Minibinder trials against a DUF3870 domain-containing protein

The target is a DUF3870 domain-containing protein from Bacillota; the sequence used may be one domain of it. The binder is a minibinder of 91 residues. The structures here, and every gain, loss or neutral result, are computational estimates, not measurements.

Target sequence: MTQAPQSSKLGHRTATGVISVKYESAYFCGYAKLPSALPTTVTNSGLTLGLLLELETGTILDASVTLLSELAIKMVKSYVIGKNIVDDYESISQEVLYRHQGVAAKPIIKALTDIRRAYIEYMEKNSFFLRS

Starting design: SEEKRKEIEKKMEEIAEEVVKKMLEEYKKDKDMSKGMAMFTLMKYLRKEFKELMEKFRKDVKDRAEDVALLRKLIRQGKKKFAEALEEEEQ

Structure prediction before any mutation:
């Protein structure tokens, strides 16, 4: 479950029909379920990873994650900020597996994978026309 | 290192020319490839060549912001050259 920039909350397409509109970055998010080992009623808990991507390069400019711990949030940001969503995917995934010990590690990687796919699809559709 | 920056930028122009030529040939051969797919593939090739270039010049340098700015410049150069080449082929 990922969102493409053309369906973004900021209404990237609100100026549909404006020929010279250009955007340098966009928000991409991915969602993953958190594992539930408990028989409790909190069964649909999820993790949303958000990345602000520089469109032309794939550079991760900023990140957000729906974890409760401020330390966990800081760690997730440290894994991704400054990296390239396409080229550094495997190294980010390896860093998460080694350094993010807990139930969120694989969900973070799943959300990251979905964001990468969404970014690739967005750029394959739009990269020829983004600069004018 | 002003001299190194100028040398890097010269190499970037050479990279852009080489990658555009390669991408144009691939685009001509693949009937299923859209212009957007080709442009994004070009950008991937440019990032790869840029990484190899910077490994030669920045063994001791830790300026990620400058590297991102140079990469952005290379990508814009390559995209412009590729778009111009496609327009010439379609006229």
């Amino acid at each position: 479950m990922t969102q493409a920039p053309q369906s973004s909350k900021l209404g990237h397409r609100t100026a549909t029909g404006v020929i010279s509109v250009k955007y340098e970055s966009a928000y991409f998010c991915g969602y993953a379920k958190l594992p539930s080992a408990l028989p409790t009623t909190v069964t649909n808990s999820g993790l949303t990873l958000g990345l602000l991507l520089e469109l032309e390069t794939g550079t991760i400019l900023d990140a957000s994650v729906t974890l409760l711990s401020e330390l966990a949030i800081k760690m997730v940001k440290s894994y991704v900020i400054g990296k390239n969503i396409v080229d550094d995917y495997e190294s980010i995934s390896q860093e998460v597996l080694y350094r993010h010990q807990g139930v969120a590690a694989k969900p973070i990687i799943k959300a990251l994978t979905d964001i990468r796919r969404a970014y690739i699809e967005y750029m394959e559709k739009n990269s020829f026309f983004l600069r004018s | 290192s002003e001299e190194k920056r100028k040398e890097i930028e010269k190499k970037m122009e050479e990279i852009a020319e080489e990658v555009v030529k390669k991408m144009l040939e691939e685009y001509k051969k693949d009937k299923d490839m859209s212009k957007g797919m080709a442009m994004f593939t070009l950008m991937k090739y440019l990032r790869k060549e840029f990484k190899e270039l910077m490994e030669k010049f920045r063994k001791d340098v830790k300026d990620r912001a400058e590297d991102v700015a140079l990469l952005r410049k290379l990508i814009r150069q390559g995209k412009k050259k590729f778009a111009e080449a496609l327009e010439e082929e379609e006229q």

In the starting model, the binder's second and third helices hold the target, while its first helix makes no steady contact. On helix 2, Phe40 sits among target Tyr119, Ile120, Met123 and Glu124, and Lys35 and Met39 lie against target Phe128. The Gly36 backbone hydrogen-bonds to target Ser127, and Arg47 forms a salt bridge with target Asp87. On helix 3, Leu71 and Ile75 rest on target Thr57, Leu86 meets target Phe128, and three basic residues face acids: Arg72 pairs with target Glu54, and Arg76 and Lys79 with target Glu56. Each trial below is compared with the reference, the best design so far, which at first is this one.

Trial 1. The swaps are Gly36→Lys on helix 2 and Ala83→Ile on helix 3. Gly36 offers its backbone hydrogen bond to target Ser127, and Ala83 lightly grazes target Phe128. Under Gly36→Lys and Ala83→Ile, the predicted affinity of this binder moves sharply downward, and the reference stays as it is. The model no longer places the binder reliably, so there are no new contacts to read. Both new side chains are much larger than the old ones, and crowding is a possible cause, but the pair cannot be separated here.

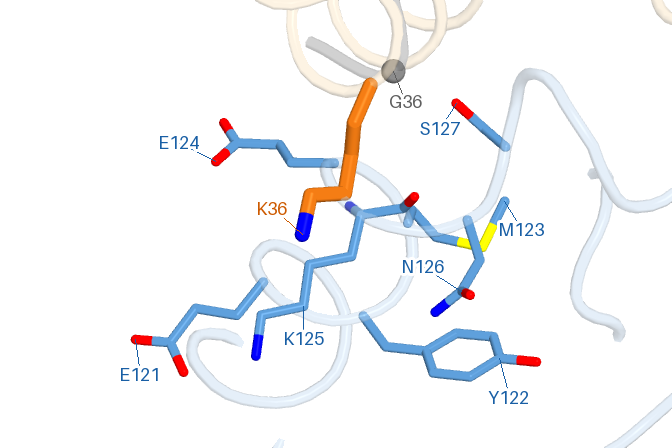
Gly36→Lys, with the old side chain in gray, the new one in orange and target residues 121 to 127 in blue, the variant laid onto the earlier design's pose. These views use one predicted model apiece and draw its polar contacts as dashes; only those that persist from model to model count as bonds in the text.

Trial 2. The swaps are Arg5→Tyr on helix 1, where Arg5 touches nothing on the target, and Arg64→Leu on helix 3, where Arg64 only brushes target Gly82. Quick pass on Arg5→Tyr with Arg64→Leu: the pair is predicted to hurt binding, and neither swap is kept. Leu64 now lies against target Gly82 and the whole pose shifts. Lys51 gains a salt bridge with target Asp88, but Lys35 and Met39 leave target Phe128, and Met37 loses its backbone hydrogen bond to target Glu124. The new contacts probably do not repay those losses.

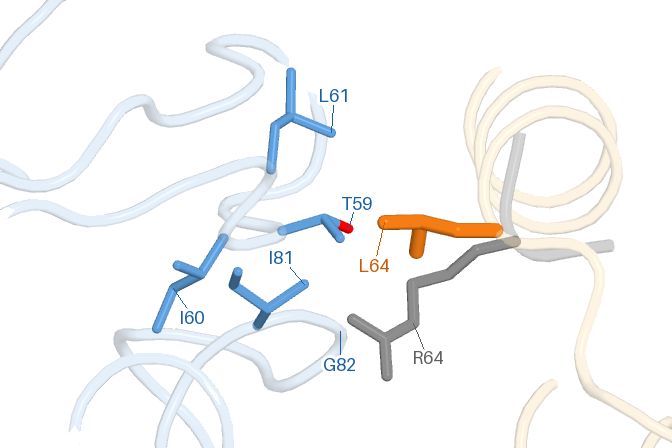
Arg64→Leu near target Thr59, Ile60, Leu61, Ile81 and Gly82, with the old binder laid onto the new pose.

Trial 3. The swaps are Gly36→Phe on helix 2 and Phe82→Leu on helix 3. Gly36 again supplies the backbone hydrogen bond to target Ser127; Phe82 has no steady target contact. What this pair produces, where the target is concerned, is much weaker predicted binding, so the reference is unchanged. Once more the model gives no trustworthy placement. A bulky ring in place of glycine may not fit so close to the target, though Phe82→Leu came along with it.

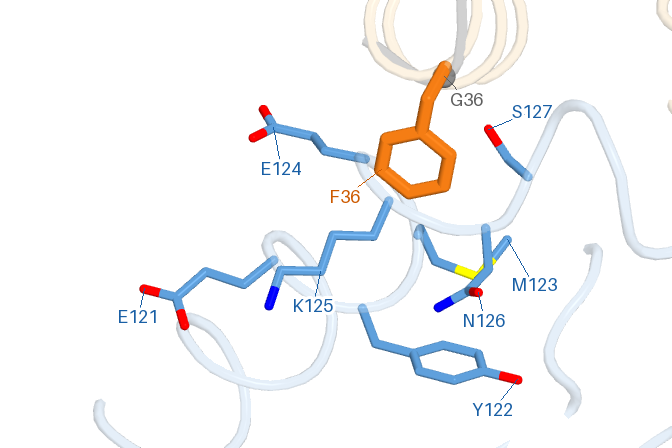
Gly36→Phe beside target residues 121 to 127, the variant laid onto the earlier design's pose.

Trial 4. The swaps are Ser34→Thr, in the loop before helix 2, and Val68→Ala on helix 3. Ser34 grazes target Glu124, and Val68 grazes target Glu54 and Thr59. With both applied, binding to the target is presumably enhanced, and the two swaps carry forward into a new reference. Thr34 touches Glu124 as lightly as before, and Ala68 touches nothing. Nearby, Arg72 now also packs against target Glu54, and the Arg47 side chain hydrogen-bonds to the backbone of target Thr57. The smaller Ala68 may leave Arg72 more room, but the share of each swap is unknown.

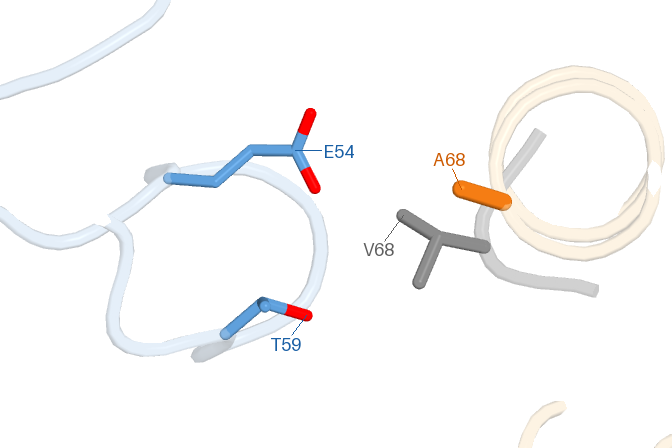
Val68→Ala near target Glu54 and Thr59.

Trial 5. The swaps are Arg5→Tyr and Glu14→Lys, both on helix 1 and both at positions with no steady target contact. Predicted binding affinity following Arg5→Tyr and Glu14→Lys turns out lower, and the reference holds. The new residues do not reach the target either. The changes appear elsewhere: Gly36 loses its hydrogen bond to target Ser127, Lys79 its salt bridge with target Glu56, and Ala83 its contact with target Arg131. Why swaps on a distant helix should do this is not something the contacts explain.

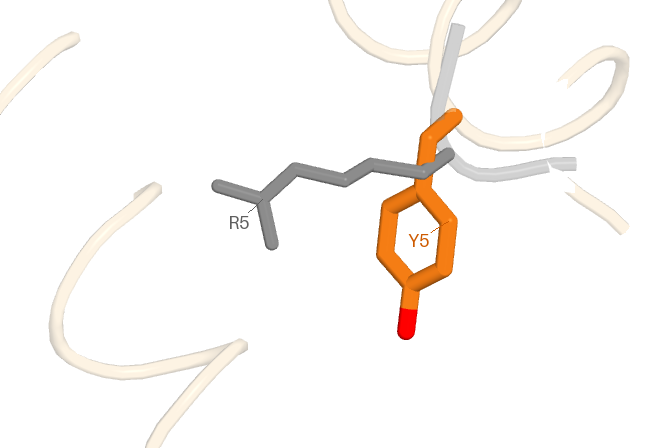
Arg5→Tyr, with no target residue close enough to be drawn.

Trial 6. The single swap is Gly36→Phe, at the glycine whose backbone bonds to target Ser127. The Gly36→Phe substitution is predicted to reduce affinity for the target by a wide margin, and glycine stays. The binder again has no dependable placement. With no companion swap to blame, the size of the new side chain is the likeliest cause.

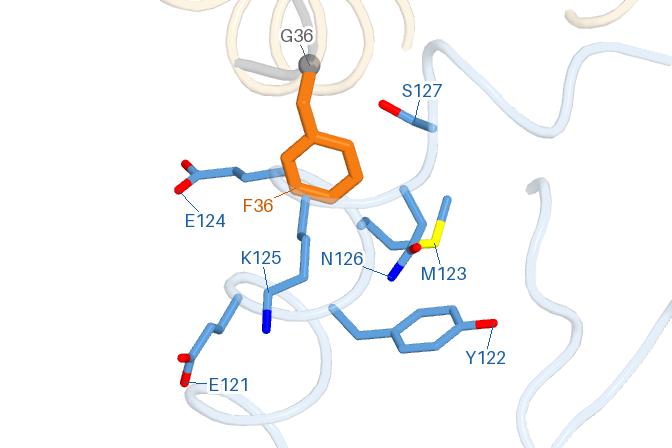
Gly36→Phe alone beside target residues 121 to 127, the variant laid onto the earlier design's pose.

Trial 7. The swap is Arg47→Lys on helix 2. Arg47 forms a salt bridge with target Asp87 and hydrogen-bonds to the backbone of target Thr57. Under Arg47→Lys, the predicted affinity moves far downward, and arginine stays. Yet Lys47 is modelled making both of the same contacts, and the one listed loss is the hydrogen bond from Gly36 to target Ser127. The positive charge is kept, so charge alone does not account for the drop, and the contacts leave its size unexplained.

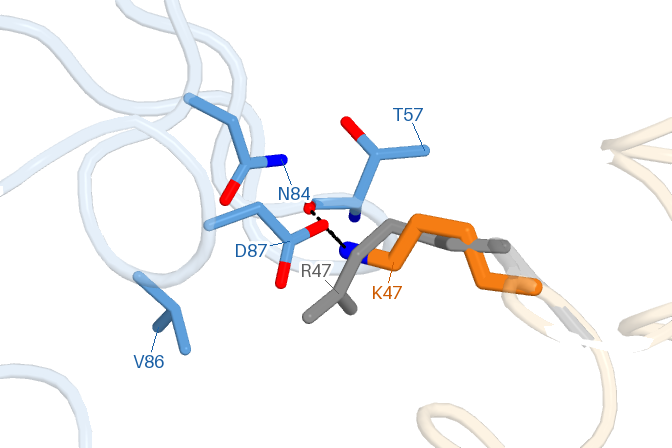
Arg47→Lys near target Thr57, Asn84, Val86 and Asp87.

Trial 8. The swaps are Asp67→Arg and Leu86→Ile, both on helix 3. Asp67 has no steady target contact, while Leu86 packs against target Phe128. Quick pass on Asp67→Arg with Leu86→Ile: the pair seems to help binding, by prediction, and both swaps join the reference. Ile86 still covers Phe128, Ala83 now packs there too, and Arg67 stays clear of the target. Isoleucine is as greasy as leucine, which fits the kept contact with an aromatic ring, but the gain cannot be assigned to either swap.

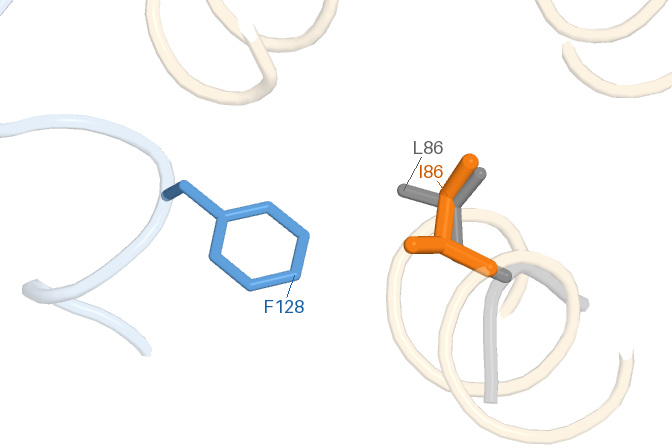
Leu86→Ile against target Phe128.

Trial 9. The swaps are Arg5→Tyr on helix 1, away from the target, and Gly36→Phe on helix 2, at the backbone hydrogen bond to target Ser127. What they produce, where the target is concerned, is much weaker predicted binding, and neither is kept. No reliable placement results. This matches Gly36→Phe on its own in trial 6, so bulk at position 36 is again the probable reason.

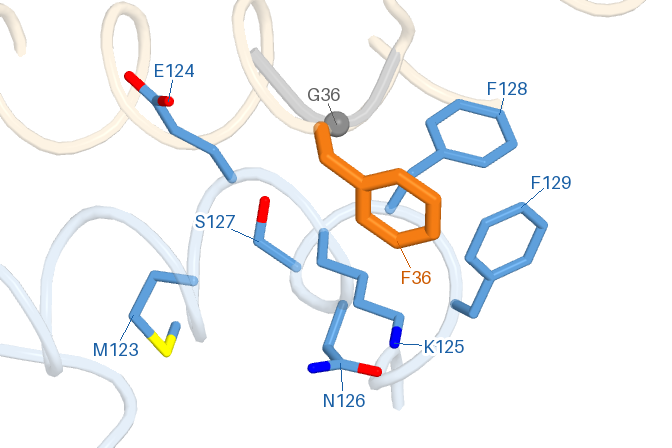
Gly36→Phe beside target residues 123 to 129, the variant laid onto the earlier design's pose.

Trial 10. The swaps are Arg64→Ser and Arg72→Tyr, both on helix 3. Arg64 brushes target Gly82; Arg72 packs against target Glu54 and forms a salt bridge with it. With both applied, binding to the target is presumably much reduced, and the two arginines remain. The model finds no dependable pose. Tyrosine carries no positive charge to pair with Glu54, a plausible part of the loss, though Arg64→Ser may contribute.

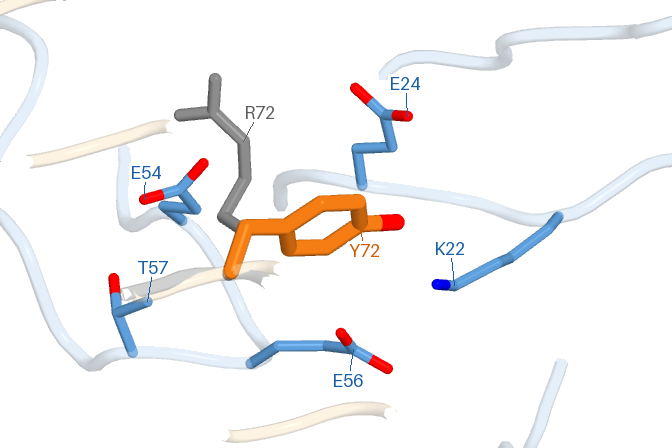
Arg72→Tyr near target Lys22, Glu24, Glu54, Glu56 and Thr57, the variant laid onto the earlier design's pose.

Trial 11. The single swap is Arg5→Tyr on helix 1, where the arginine meets nothing on the target. Predicted binding affinity following Arg5→Tyr turns out about unchanged, and the reference keeps arginine. Tyr5 makes no steady contact either, and the one listed difference is that Met39 no longer packs against target Arg131. A position this far from the interface would be expected to matter little.

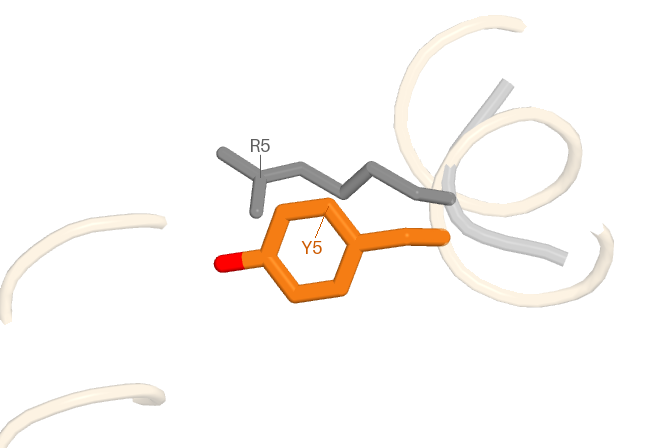
Arg5→Tyr alone, with no target residue close enough to be drawn.

Trial 12. The swaps are Phe40→Met on helix 2 and Glu87→Leu on helix 3. Phe40 packs among target Tyr119, Ile120, Met123 and Glu124, and its backbone hydrogen-bonds to target Ser127; Glu87 forms a salt bridge with target Arg131. The double substitution is predicted to reduce affinity for the target greatly, and both original residues stay. No trustworthy pose remains. Methionine lacks the aromatic ring and leucine lacks the charge, so either loss could be responsible.

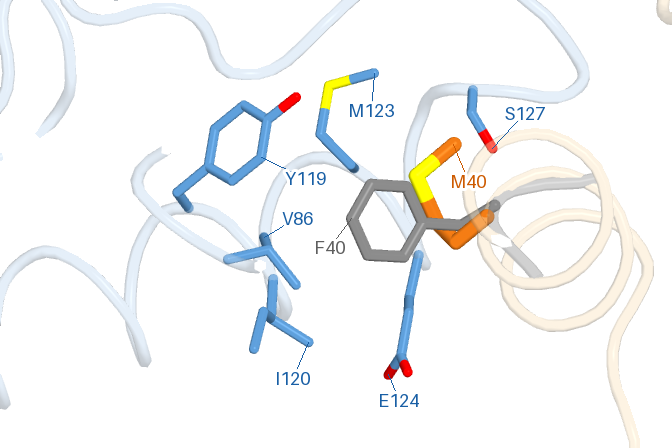
Phe40→Met near target Val86, Tyr119, Ile120, Met123, Glu124 and Ser127, the variant laid onto the earlier design's pose.

Trial 13. The swaps are Lys35→Leu and Arg47→Lys, both on helix 2. Lys35 lies against target Phe128, and Arg47 holds its salt bridge with target Asp87. Under Lys35→Leu and Arg47→Lys, the predicted affinity moves far downward, and the reference is unchanged. The contacts cannot be read with any confidence. Arg47→Lys was just as costly alone in trial 7, so it may suffice here, which leaves Lys35→Leu untested.

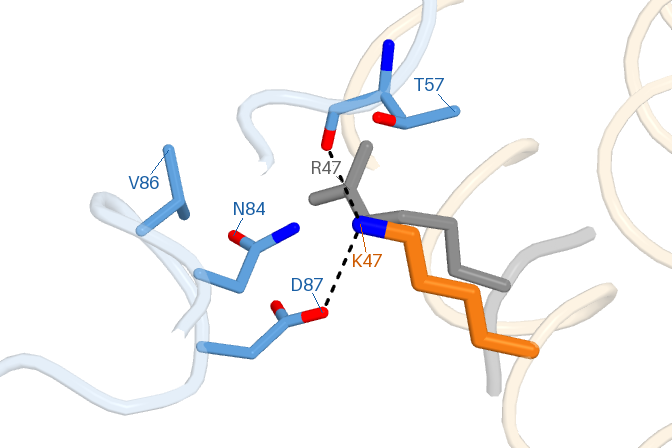
Arg47→Lys near target Thr57, Asn84, Val86 and Asp87, in the trial that also carries Lys35→Leu.

Trial 14. The swaps are Ile75→Arg and Arg76→Lys, neighbors on helix 3. Ile75 packs against target Thr57. Arg76 forms a salt bridge with target Glu56 but also sits close to target Lys22, which has the same charge. Quick pass on Ile75→Arg with Arg76→Lys: the pair seems to hurt binding badly, by prediction, and neither is kept. No reliable placement survives. Arg75 puts a charge where a greasy side chain had been, and Lys76 keeps the positive charge near Lys22; the trial does not show which matters more.

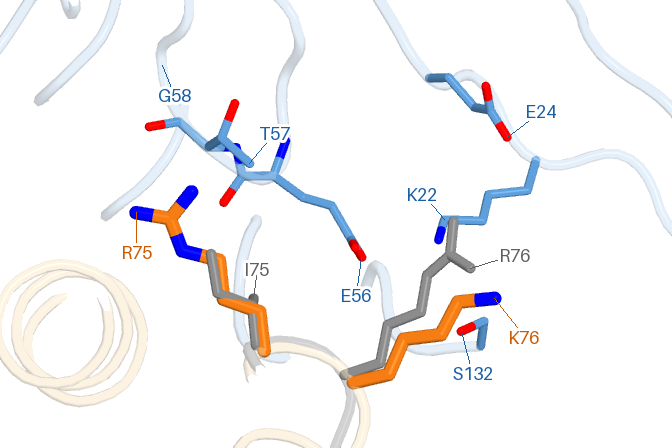
Ile75→Arg and Arg76→Lys near target Lys22, Glu24, Glu56, Thr57, Gly58 and Ser132, the variant laid onto the earlier design's pose.

Trial 15. The single swap is Arg64→Leu on helix 3, where the arginine just brushes target Gly82. What Arg64→Leu produces, where the target is concerned, is much weaker predicted binding, and arginine stays. Leu64 does gain contact with target Gly82 and Lys83. In exchange, Met37 leaves target Glu124, Phe40 leaves target Tyr119 and Met43 leaves target Glu56. The local gain probably comes at the expense of the helix 2 contacts.

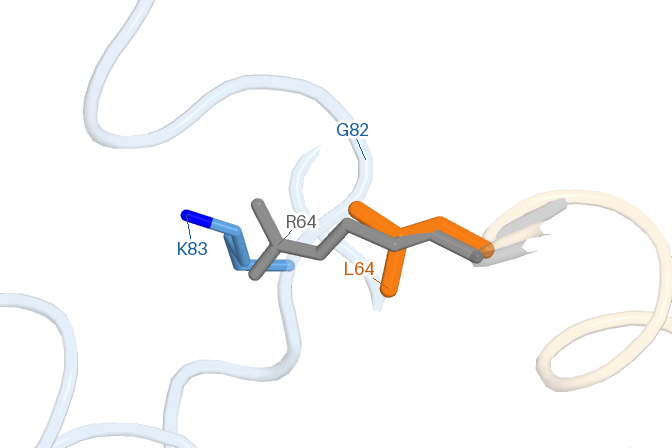
Arg64→Leu near target Gly82 and Lys83, with the old binder laid onto the new pose.

Trial 16. The single swap is Arg76→Ala on helix 3, at the arginine that pairs with target Glu56 while crowding the like charge of target Lys22. With Arg76→Ala applied, binding to the target is presumably enhanced, and alanine enters the reference. Ala76 barely meets target Ser132, and the salt bridge from position 76 is gone. Relief from the repulsion with Lys22 may outweigh that loss, especially as Lys79 still pairs with Glu56.

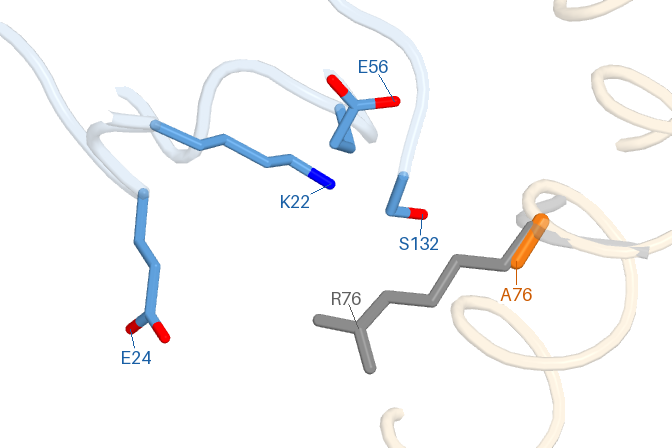
Arg76→Ala near target Lys22, Glu24, Glu56 and Ser132.

The last reference is the best design overall. It carries Ser34→Thr, Asp67→Arg, Val68→Ala, Arg76→Ala and Leu86→Ile, and is predicted to bind far better than the starting design.

Final design: SEEKRKEIEKKMEEIAEEVVKKMLEEYKKDKDMTKGMAMFTLMKYLRKEFKELMEKFRKDVKDRAERAALLRKLIAQGKKKFAEAIEEEEQ

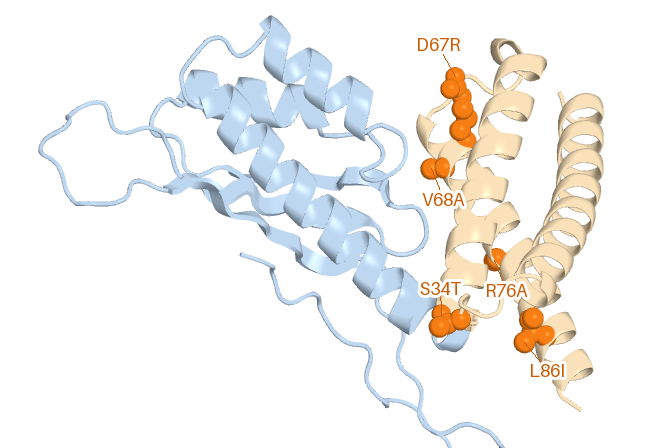
The whole final complex, target in pale blue and binder in pale orange, with the side chains that differ from the start as orange spheres.

What this target wants from a binder

The predictions favor a two-helix grip. On helix 2, position 36 should stay glycine: phenylalanine alone is costly there, and lysine fared as badly in company. Position 40 probably wants its aromatic ring among target Tyr119, Ile120 and Met123, though methionine was tried only alongside another swap. Position 47 wants arginine facing target Asp87, since lysine falls well short even with the same contacts.

On helix 3, a greasy residue at 86 suits target Phe128, and isoleucine serves there. Arg72 and Lys79 answer target Glu54 and Glu56, and Glu87 answers target Arg131; keeping these charges looks prudent, though no swap tests any of them alone. Ile75 likewise seems best left greasy against target Thr57. At 76, small and neutral is favored over a positive charge near target Lys22.

The main things to avoid are bulk at 36 and leucine at 64, which gains contacts locally while others are lost. More contact at one spot is not a better interface if the rest of the binder has to move. Helix 1 lies away from the target, and Arg5→Tyr alone changes little, so it offers little to gain directly.